# An antibody Fv against a DUF4242 domain-containing protein

The target is a DUF4242 domain-containing protein from an unclassified Mesorhizobium.

Target sequence (residues cited without a prefix): MQKYIIERAIPKVGTFEREQLREASRVSNTVLAELGPEIQWVESFVAEDKTFCVYLAKDEEIIQRHAKMSGFPATKITQVKRLFDPTTAHAGA

Starting Fv (heavy chain H: and light chain L:, each numbered sequentially): VH: EVQLVESGGGLVQPGGSLRLSCAASGFTFEDDYMNWVRQAPGKGLEWVGFIFNKANGDTTEYSTSVKGRFTISRDNSKNTLYLQMNSLRAEDTAVYYCARRDLFPYLDFWGQGTLVTVSS VL: DIQMTQSPSSLSASVGDRVTITCRASSSILHLHWYQQKPGKAPKLLIYDASRLQSGVPSRFSGSGSGTDYTLTISSLQPEDFATYYCQQFYDNIYTFGQGTKLEIK

Predicted structure:
Amino acid sequence: MQKYIIERAIPKVGTFEREQLREASRVSNTVLAELGPEIQWVESFVAEDKTFCVYLAKDEEIIQRHAKMSGFPATKITQVKRLFDPTTAHAGA
Amino acid sequence: EVQLVESGGGLVQPGGSLRLSCAASGFTFEDDYMNWVRQAPGKGLEWVGFIFNKANGDTTEYSTSVKGRFTISRDNSKNTLYLQMNSLRAEDTAVYYCARRDLFPYLDFWGQGTLVTVSS
Amino acid sequence: DIQMTQSPSSLSASVGDRVTITCRASSSILHLHWYQQKPGKAPKLLIYDASRLQSGVPSRFSGSGSGTDYTLTISSLQPEDFATYYCQQFYDNIYTFGQGTKLEIK
């Protein structure tokens, strides 16, 4: 499976109450259960007017399918090629 | 307060064209998805189509009954939604409502409707 | 191509009655909402996501259900509740309404 970051343009999402986020989560989880194991939601970051959602998925097509089923926008889908963090500075040996 | 006011309805012959408008006020129009829903006299509600908000482009979706004949557009500078109806048929006779949607796909505010009659 | 069938198509009831209206989908759906429409007026959202009351809707209205079977209940009918009720689902960017249930005074 590949890792993707999905940007969703949702005006004023940074002001959503906990209950609105709970509802969005419930909708997403229902769609994920129907789509099966080739797509997994890892986490989402909520900014002022968009979200950055981290998914593991077979391909971009199943991510688009999730968006269409849920009605949530998939404004930009970016495949993650690799990760690095402070520990990446460590050399082998 | 939120207001949606449809206009442009009237009598038109089969095969004709008509353009409906929906004037919006009291909310940030460009942030919301906008829908058209129609209701034939004495009948139930039928979804016609929607257009995405500005942030997600001018993408549109249509019911199979109108696809290819109707076109939804919006002018965000005028807070106005449009429905261009071409190749009209008798079964298109209905009151046409505009309705707004935010993130979740339910229609939380509706206009008063405008009547379109397709008849010889 | 999900079909939504409401039952009953119409019913007569008295003020104070408990009323139940059902909505059945031809296959499992994700989103189910209820609207009220009075004669000559636009529809008004009552309940979203099967069971959540829209702001300003009296608590005598309630909704329940999942999968294919959903219910709208009015626990004690009031004169202003005589109207036509519609369920609505959303799936795959398509909205589908039930055919409506007309609630009349007995």

All structures and binding changes described here are computational predictions, not experimental observations.

## The heavy-chain loops and CDR-L3

The first mutant, H:Asp58Gly/H:Asp102Thr, replaces aspartates in CDR-H2 and CDR-H3 that have no steady contact with the target. It is predicted to bind more tightly and becomes the parent sequence. Neither new residue makes a steady contact either, although L:Asp92 gains a backbone hydrogen bond with Lys68. The contacts do not explain the result well; the loss of negative charge or a change in loop shape may contribute.

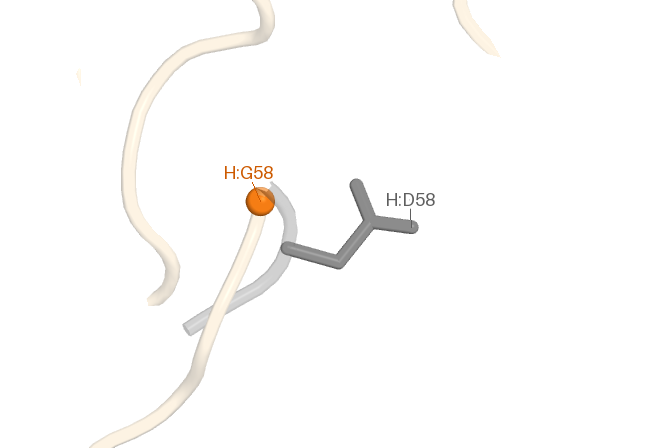
H:Asp58Gly, with the old side chain gray and the new residue orange; target residues, blue in the close-ups, are too distant to appear here. Here and below, any dashes link polar atoms that lie close in one sampled model; the text goes by what most predictions agree on, which may be fewer bonds.

H:Phe104Leu/L:Phe90Arg exchanges a CDR-H3 ring lying against Glu23, Ala24 and Phe72, and a CDR-L3 ring resting on Gly71. Predicted affinity decreases. The leucine no longer reaches Ala24, while the arginine hydrogen bonds to the backbone of Lys68, Met69 and Ser70. These polar contacts probably fail to repay the lost aromatic packing, though either replacement could be responsible.

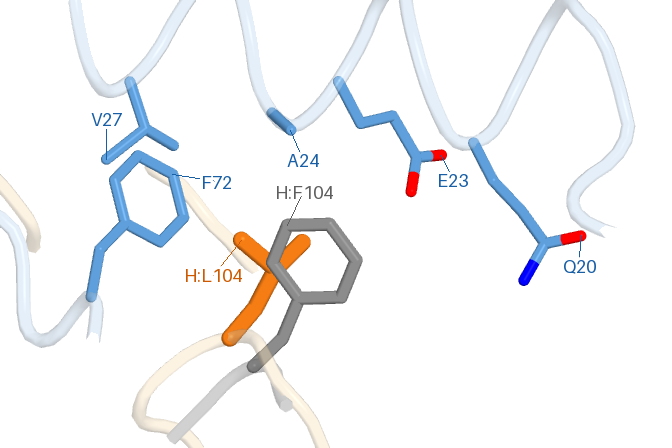
H:Phe104Leu beside Gln20, Glu23, Ala24, Val27 and Phe72.

L:Phe90Tyr/L:Tyr91Asn alters the same ring on Gly71 and its neighbor, which hydrogen bonds to Glu34 and packs against Met69. Predicted binding is essentially unchanged, and the parent sequence stays. L:Tyr90 still covers Gly71, but L:Asn91 only grazes Lys68 and Met69, and L:Asp92 loses its salt bridge with Arg65. The tyrosine at L:91 thus appears dispensable in this combination.

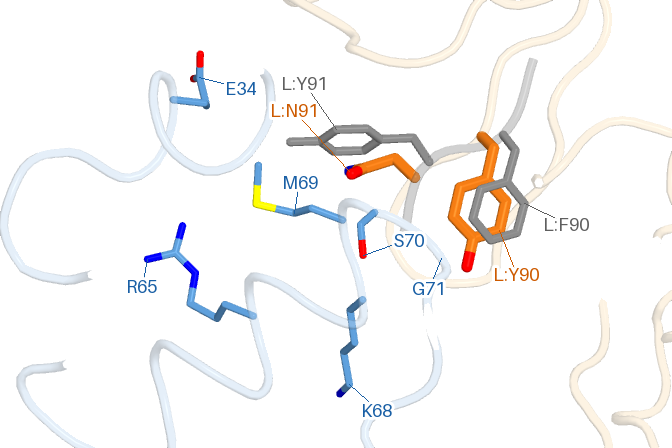
L:Phe90Tyr/L:Tyr91Asn near Glu34, Arg65, Lys68, Met69, Ser70 and Gly71.

In H:Asn56Glu/L:Tyr91Phe, the tyrosine facing Glu34 and Met69 changes along with a CDR-H2 asparagine that packs on Pro73 and hydrogen bonds to Thr75 and the Ala9 backbone. The result is a predicted loss. H:Glu56 keeps Pro73 and Thr75 but loses Ala9, and L:Phe91 retains only Met69. Since the Glu34 bond disappears without evident cost in the previous mutant, the likelier cause is the glutamate, whose carboxylate cannot donate a hydrogen bond as an amide can.

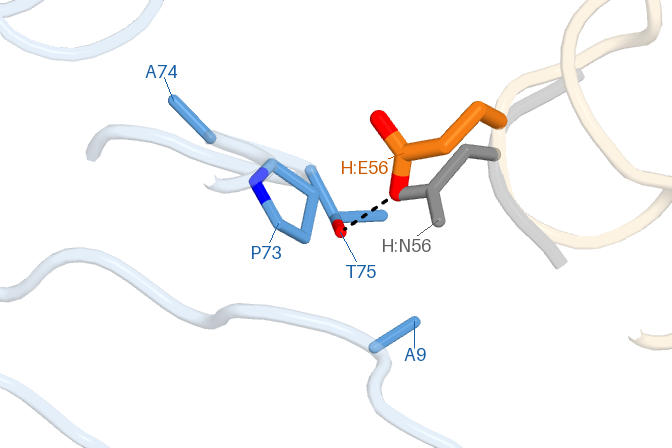
H:Asn56Glu with Ala9, Pro73, Ala74 and Thr75.

## CDR-H3 and the helices

H:Leu103Ile changes a CDR-H3 side chain set among Ile10, Phe16 and Phe72, a hydrophobic cluster formed by target loops. This mutant is predicted to bind more weakly. The isoleucine keeps those partners and adds Pro73, and H:Thr28 gains a hydrogen bond to Lys12, so the contacts do not account for the loss. Branching closer to the backbone may suit the site or the loop less well.

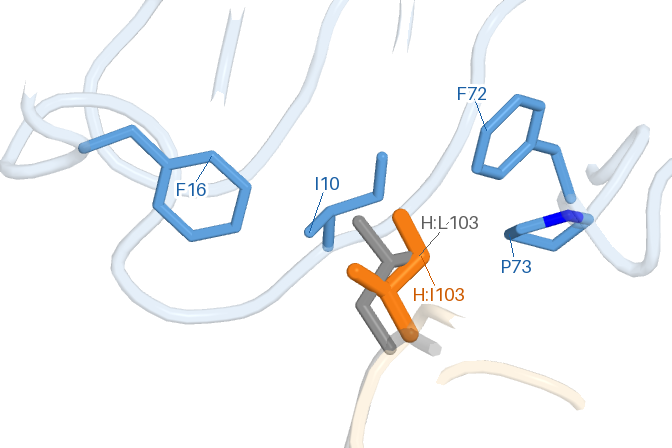
H:Leu103Ile among Ile10, Phe16, Phe72 and Pro73.

L:Asp92Tyr replaces the CDR-L3 residue that forms a salt bridge with Arg65 and a backbone hydrogen bond with Lys68. Predicted affinity stays about the same, and the replacement is not kept. The tyrosine preserves the backbone bond and lies against Lys68 and Met69, packing that plausibly offsets the missing salt bridge.

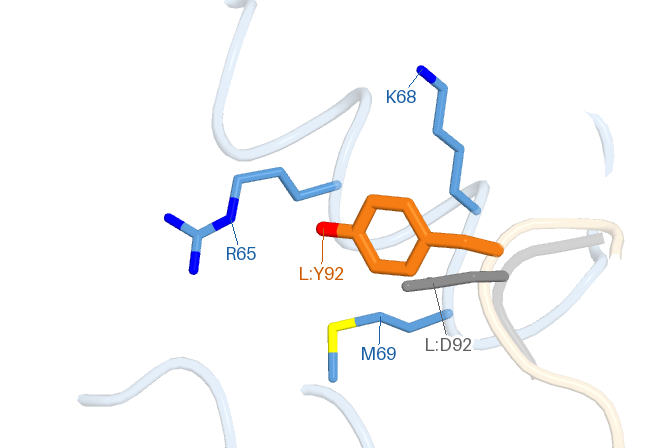
L:Asp92Tyr next to Arg65, Lys68 and Met69.

H:Tyr106Arg concerns a CDR-H3 position with no steady target contact. Predicted binding is improved, and this mutant becomes the parent sequence. The arginine forms a salt bridge with Glu23 on the target helix, which probably explains the gain. Its positive charge may be especially welcome because the binder's own L:Asp49 lies close to that glutamate.

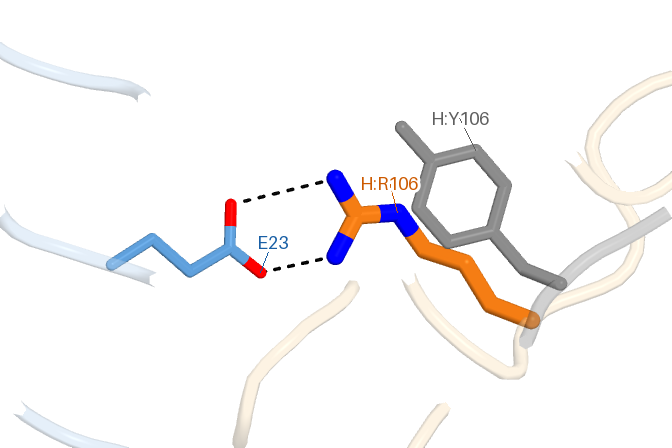
H:Tyr106Arg and Glu23.

H:Phe104Ser/L:Tyr48Met replaces the ring on Glu23, Ala24 and Phe72 together with a framework tyrosine that also packs against Glu23. A large predicted loss follows. Neither new side chain holds a steady contact with the target. Serine is probably too small and polar to cover the surface between the helix and Phe72, and the loss of the tyrosine may add to the cost.

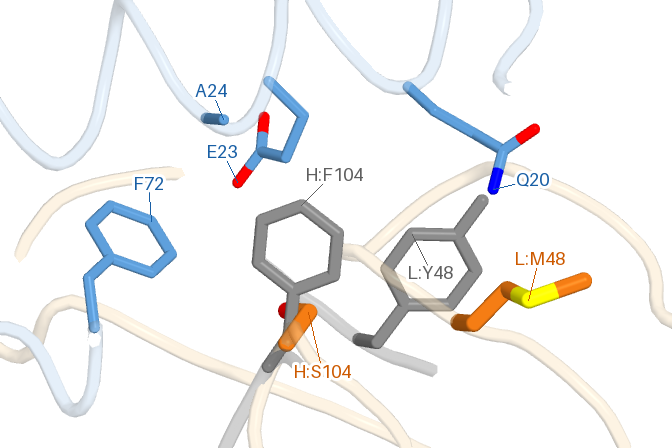
H:Phe104Ser/L:Tyr48Met near Gln20, Glu23, Ala24 and Phe72.

H:Phe104Asn/L:Asp92Trp changes that phenylalanine again, along with the aspartate that now packs on Lys68 and bonds to its backbone. The mutant is predicted to bind much more weakly. H:Asn104 touches and hydrogen bonds to Glu23 but gives up Ala24 and Phe72. L:Trp92 keeps the backbone bond and spreads over Arg65, Lys68 and Met69. Because L:92 has already tolerated an aromatic residue, the missing ring at H:104 is the more likely cause.

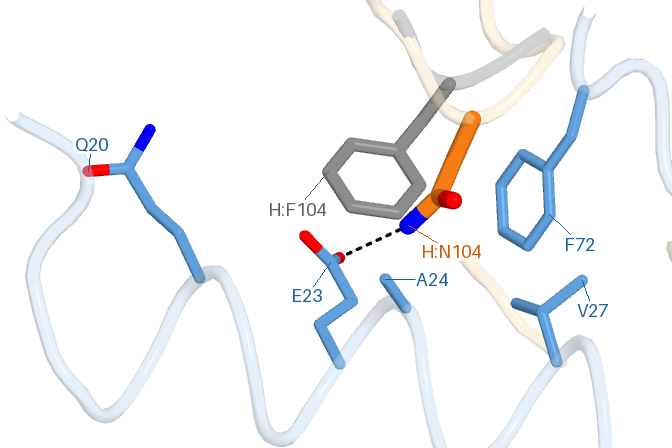
H:Phe104Asn with Gln20, Glu23, Ala24, Val27 and Phe72.

## CDR-H1, CDR-L1 and their neighbors

H:Tyr33Phe removes the hydroxyl from a CDR-H1 residue that only brushes Gly71 and Pro73. Predicted binding is reduced. The phenylalanine has no steady target contact, H:Asp31 loses its salt bridge with Lys12, and L:Asp92 loses its backbone bond with Lys68. Such distributed changes suggest that the tyrosine helps position the Fv despite its slight direct contact.

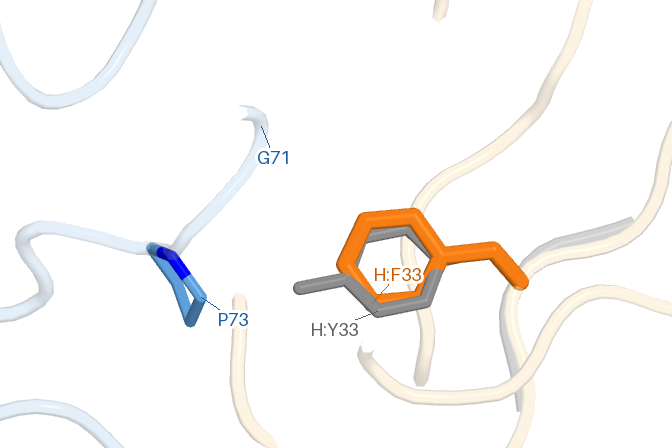
H:Tyr33Phe near Gly71 and Pro73.

H:Tyr33Ser/L:Asp92Leu pairs a different replacement of that lightly touching tyrosine with a change to the aspartate against Lys68. Predicted affinity decreases. The serine makes no steady contact, while the leucine keeps the backbone bond and packs along Arg65, Lys68 and Met69. The leucine's share is unknown, but the two H:33 mutants together suggest that neither a ring nor a hydroxyl alone stands in for tyrosine.

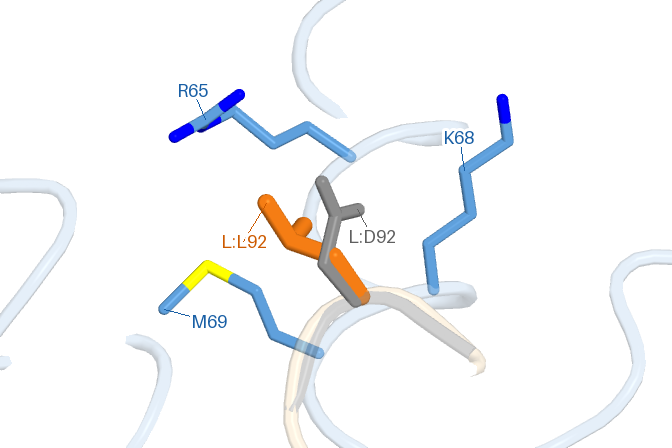
L:Asp92Leu alongside Arg65, Lys68 and Met69.

L:Leu30Ser/L:Asn93Ser replaces a CDR-L1 leucine lying on Thr30, Val31 and Met69, and a CDR-L3 asparagine in glancing contact with Lys68. There is no appreciable change in predicted binding, so the parent sequence is retained. L:Ser30 only skims the leucine's partners and Val27, whereas L:Ser93 makes a backbone hydrogen bond with Lys68. Either the leucine contributes little or the two changes offset each other.

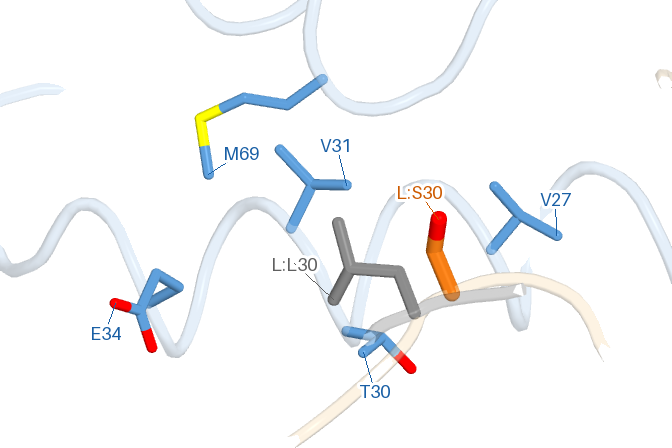
L:Leu30Ser facing Val27, Thr30, Val31, Glu34 and Met69.

In H:Asn53Met/H:Leu103Met, methionines take the places of a CDR-H2 asparagine that grazes Pro11 and the leucine among Ile10, Phe16 and Phe72. This gives a predicted loss. H:Met53 packs on Pro11 and H:Met103 keeps the leucine's partners, but the light chain loses contacts with Met69 and Lys68. As with isoleucine, a different shape at H:103 may fit less well, although H:Met53 could also be the cause.

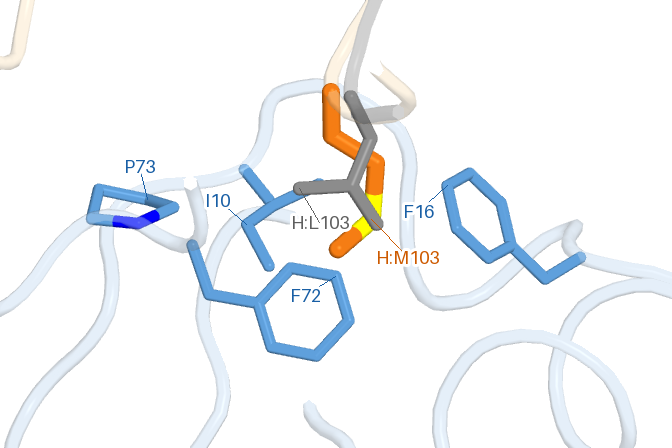
H:Leu103Met among Ile10, Phe16, Phe72 and Pro73.

L:His31Phe/L:Tyr91Gln replaces a CDR-L1 histidine that packs on Val27 and hydrogen bonds to the backbone of Met69 and Ser70, plus the tyrosine contacting Glu34 and Met69. Predicted affinity increases, and both replacements enter the parent sequence. L:Phe31 gives up the hydrogen bonds and lies across Val27, Thr30 and Val31. L:Gln91 makes only slight contact with Arg65, and L:Leu30 shifts from Met69 to Glu34. A nonpolar ring on this largely nonpolar helix face is a plausible source of the gain, though it is not tested alone.

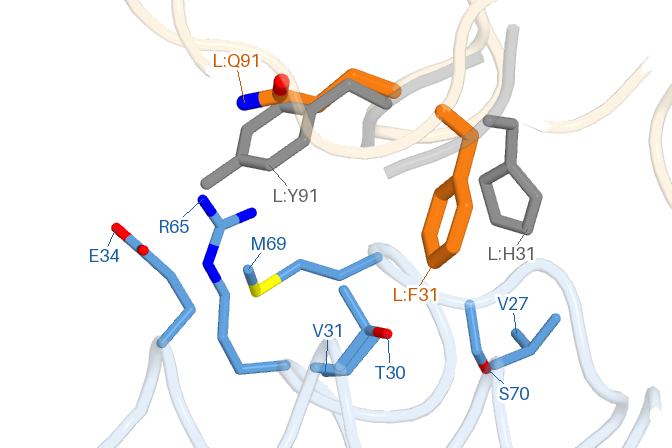
L:His31Phe/L:Tyr91Gln with Val27, Thr30, Val31, Glu34, Arg65, Met69 and Ser70.

## The strands at Ala9 and Thr75

H:Asn56Gln/H:Arg101His changes the asparagine that engages Ala9, Pro73 and Thr75, and a CDR-H3 arginine that hydrogen bonds to the Gly71 backbone. The mutant is predicted to bind more weakly. The glutamine keeps only its packing on Pro73, and the histidine has no steady contact. Both sites probably depend on reach, with glutamine too long and histidine too short to make the original bonds.

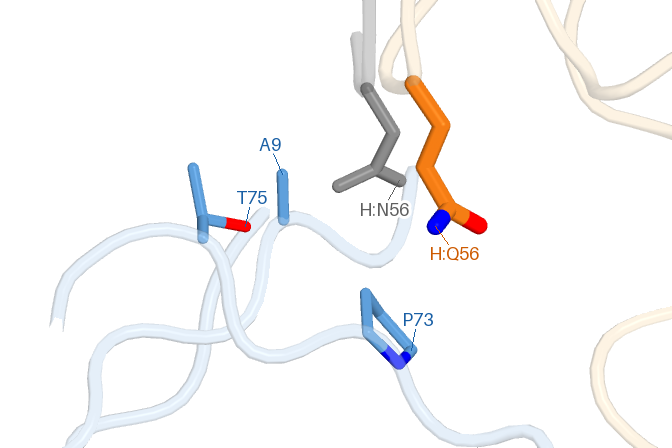
H:Asn56Gln near Ala9, Pro73 and Thr75.

H:Asp31Glu/H:Asn56Tyr combines another replacement of that asparagine with a change to the CDR-H1 aspartate that packs on Pro11 and pairs with Lys12. Predicted binding is greatly reduced. H:Glu31 preserves both interactions, while H:Tyr56 lies over Pro73, Ala74 and Thr75 without hydrogen bonding to Ala9 or Thr75. The loss therefore seems to arise mainly at H:56, where added bulk is a poor substitute for a well-placed amide.

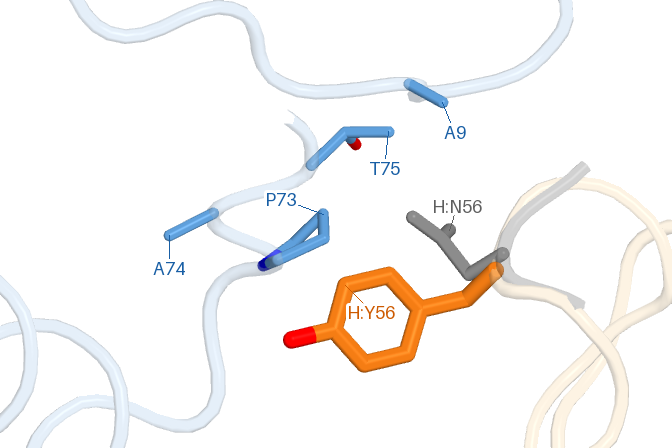
H:Asn56Tyr against Ala9, Pro73, Ala74 and Thr75.

## What the target asks of a binder

The best design carries H:Asp58Gly/H:Asp102Thr/H:Tyr106Arg/L:His31Phe/L:Tyr91Gln. It is predicted to bind much more tightly than the starting Fv, and its interface is modelled with confidence.

Final sequence: VH: EVQLVESGGGLVQPGGSLRLSCAASGFTFEDDYMNWVRQAPGKGLEWVGFIFNKANGGTTEYSTSVKGRFTISRDNSKNTLYLQMNSLRAEDTAVYYCARRTLFPRLDFWGQGTLVTVSS VL: DIQMTQSPSSLSASVGDRVTITCRASSSILFLHWYQQKPGKAPKLLIYDASRLQSGVPSRFSGSGSGTDYTLTISSLQPEDFATYYCQQFQDNIYTFGQGTKLEIK

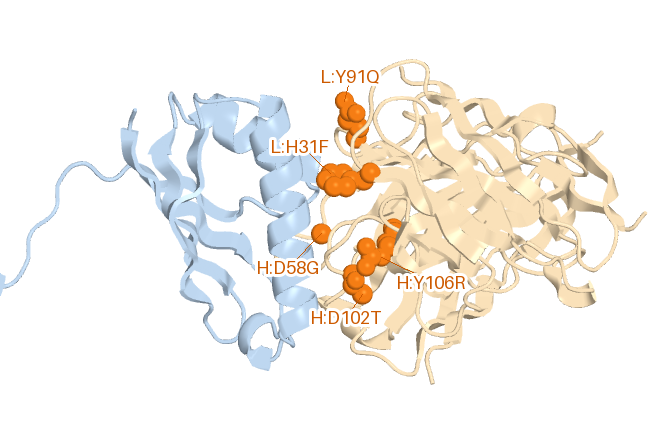
The final complex, with the target pale blue, the binder pale orange and the side chains that differ from the start as orange spheres.

The predictions favor a hydrophobic center supplied by CDR-H3: leucine at H:103 against Ile10, Phe16 and Phe72, and phenylalanine at H:104 between Phe72 and the helix bearing Ala24 and Val27. Every mutant that alters either position is predicted to bind more weakly, although only H:Leu103Ile is tested alone. Further along that helix, Val27, Thr30 and Val31 appear to suit a nonpolar ring at L:31.

Around this center, the predictions favor precisely placed polar groups. Arginine at H:106 pairs with Glu23, asparagine at H:56 links Ala9 and Thr75, and tyrosine is preferred at H:33. The best design also retains H:Arg101 and L:Phe90 at Gly71 and an acidic H:31 at Lys12, and it has uncharged residues at H:58 and H:102. L:30 and L:91 to L:93 appear more permissive.

The predictions argue against small polar residues at H:104, longer or bulkier ones at H:56, and reshaping H:103. They also argue against judging a replacement by its added contacts, which on this target often accompany a predicted loss.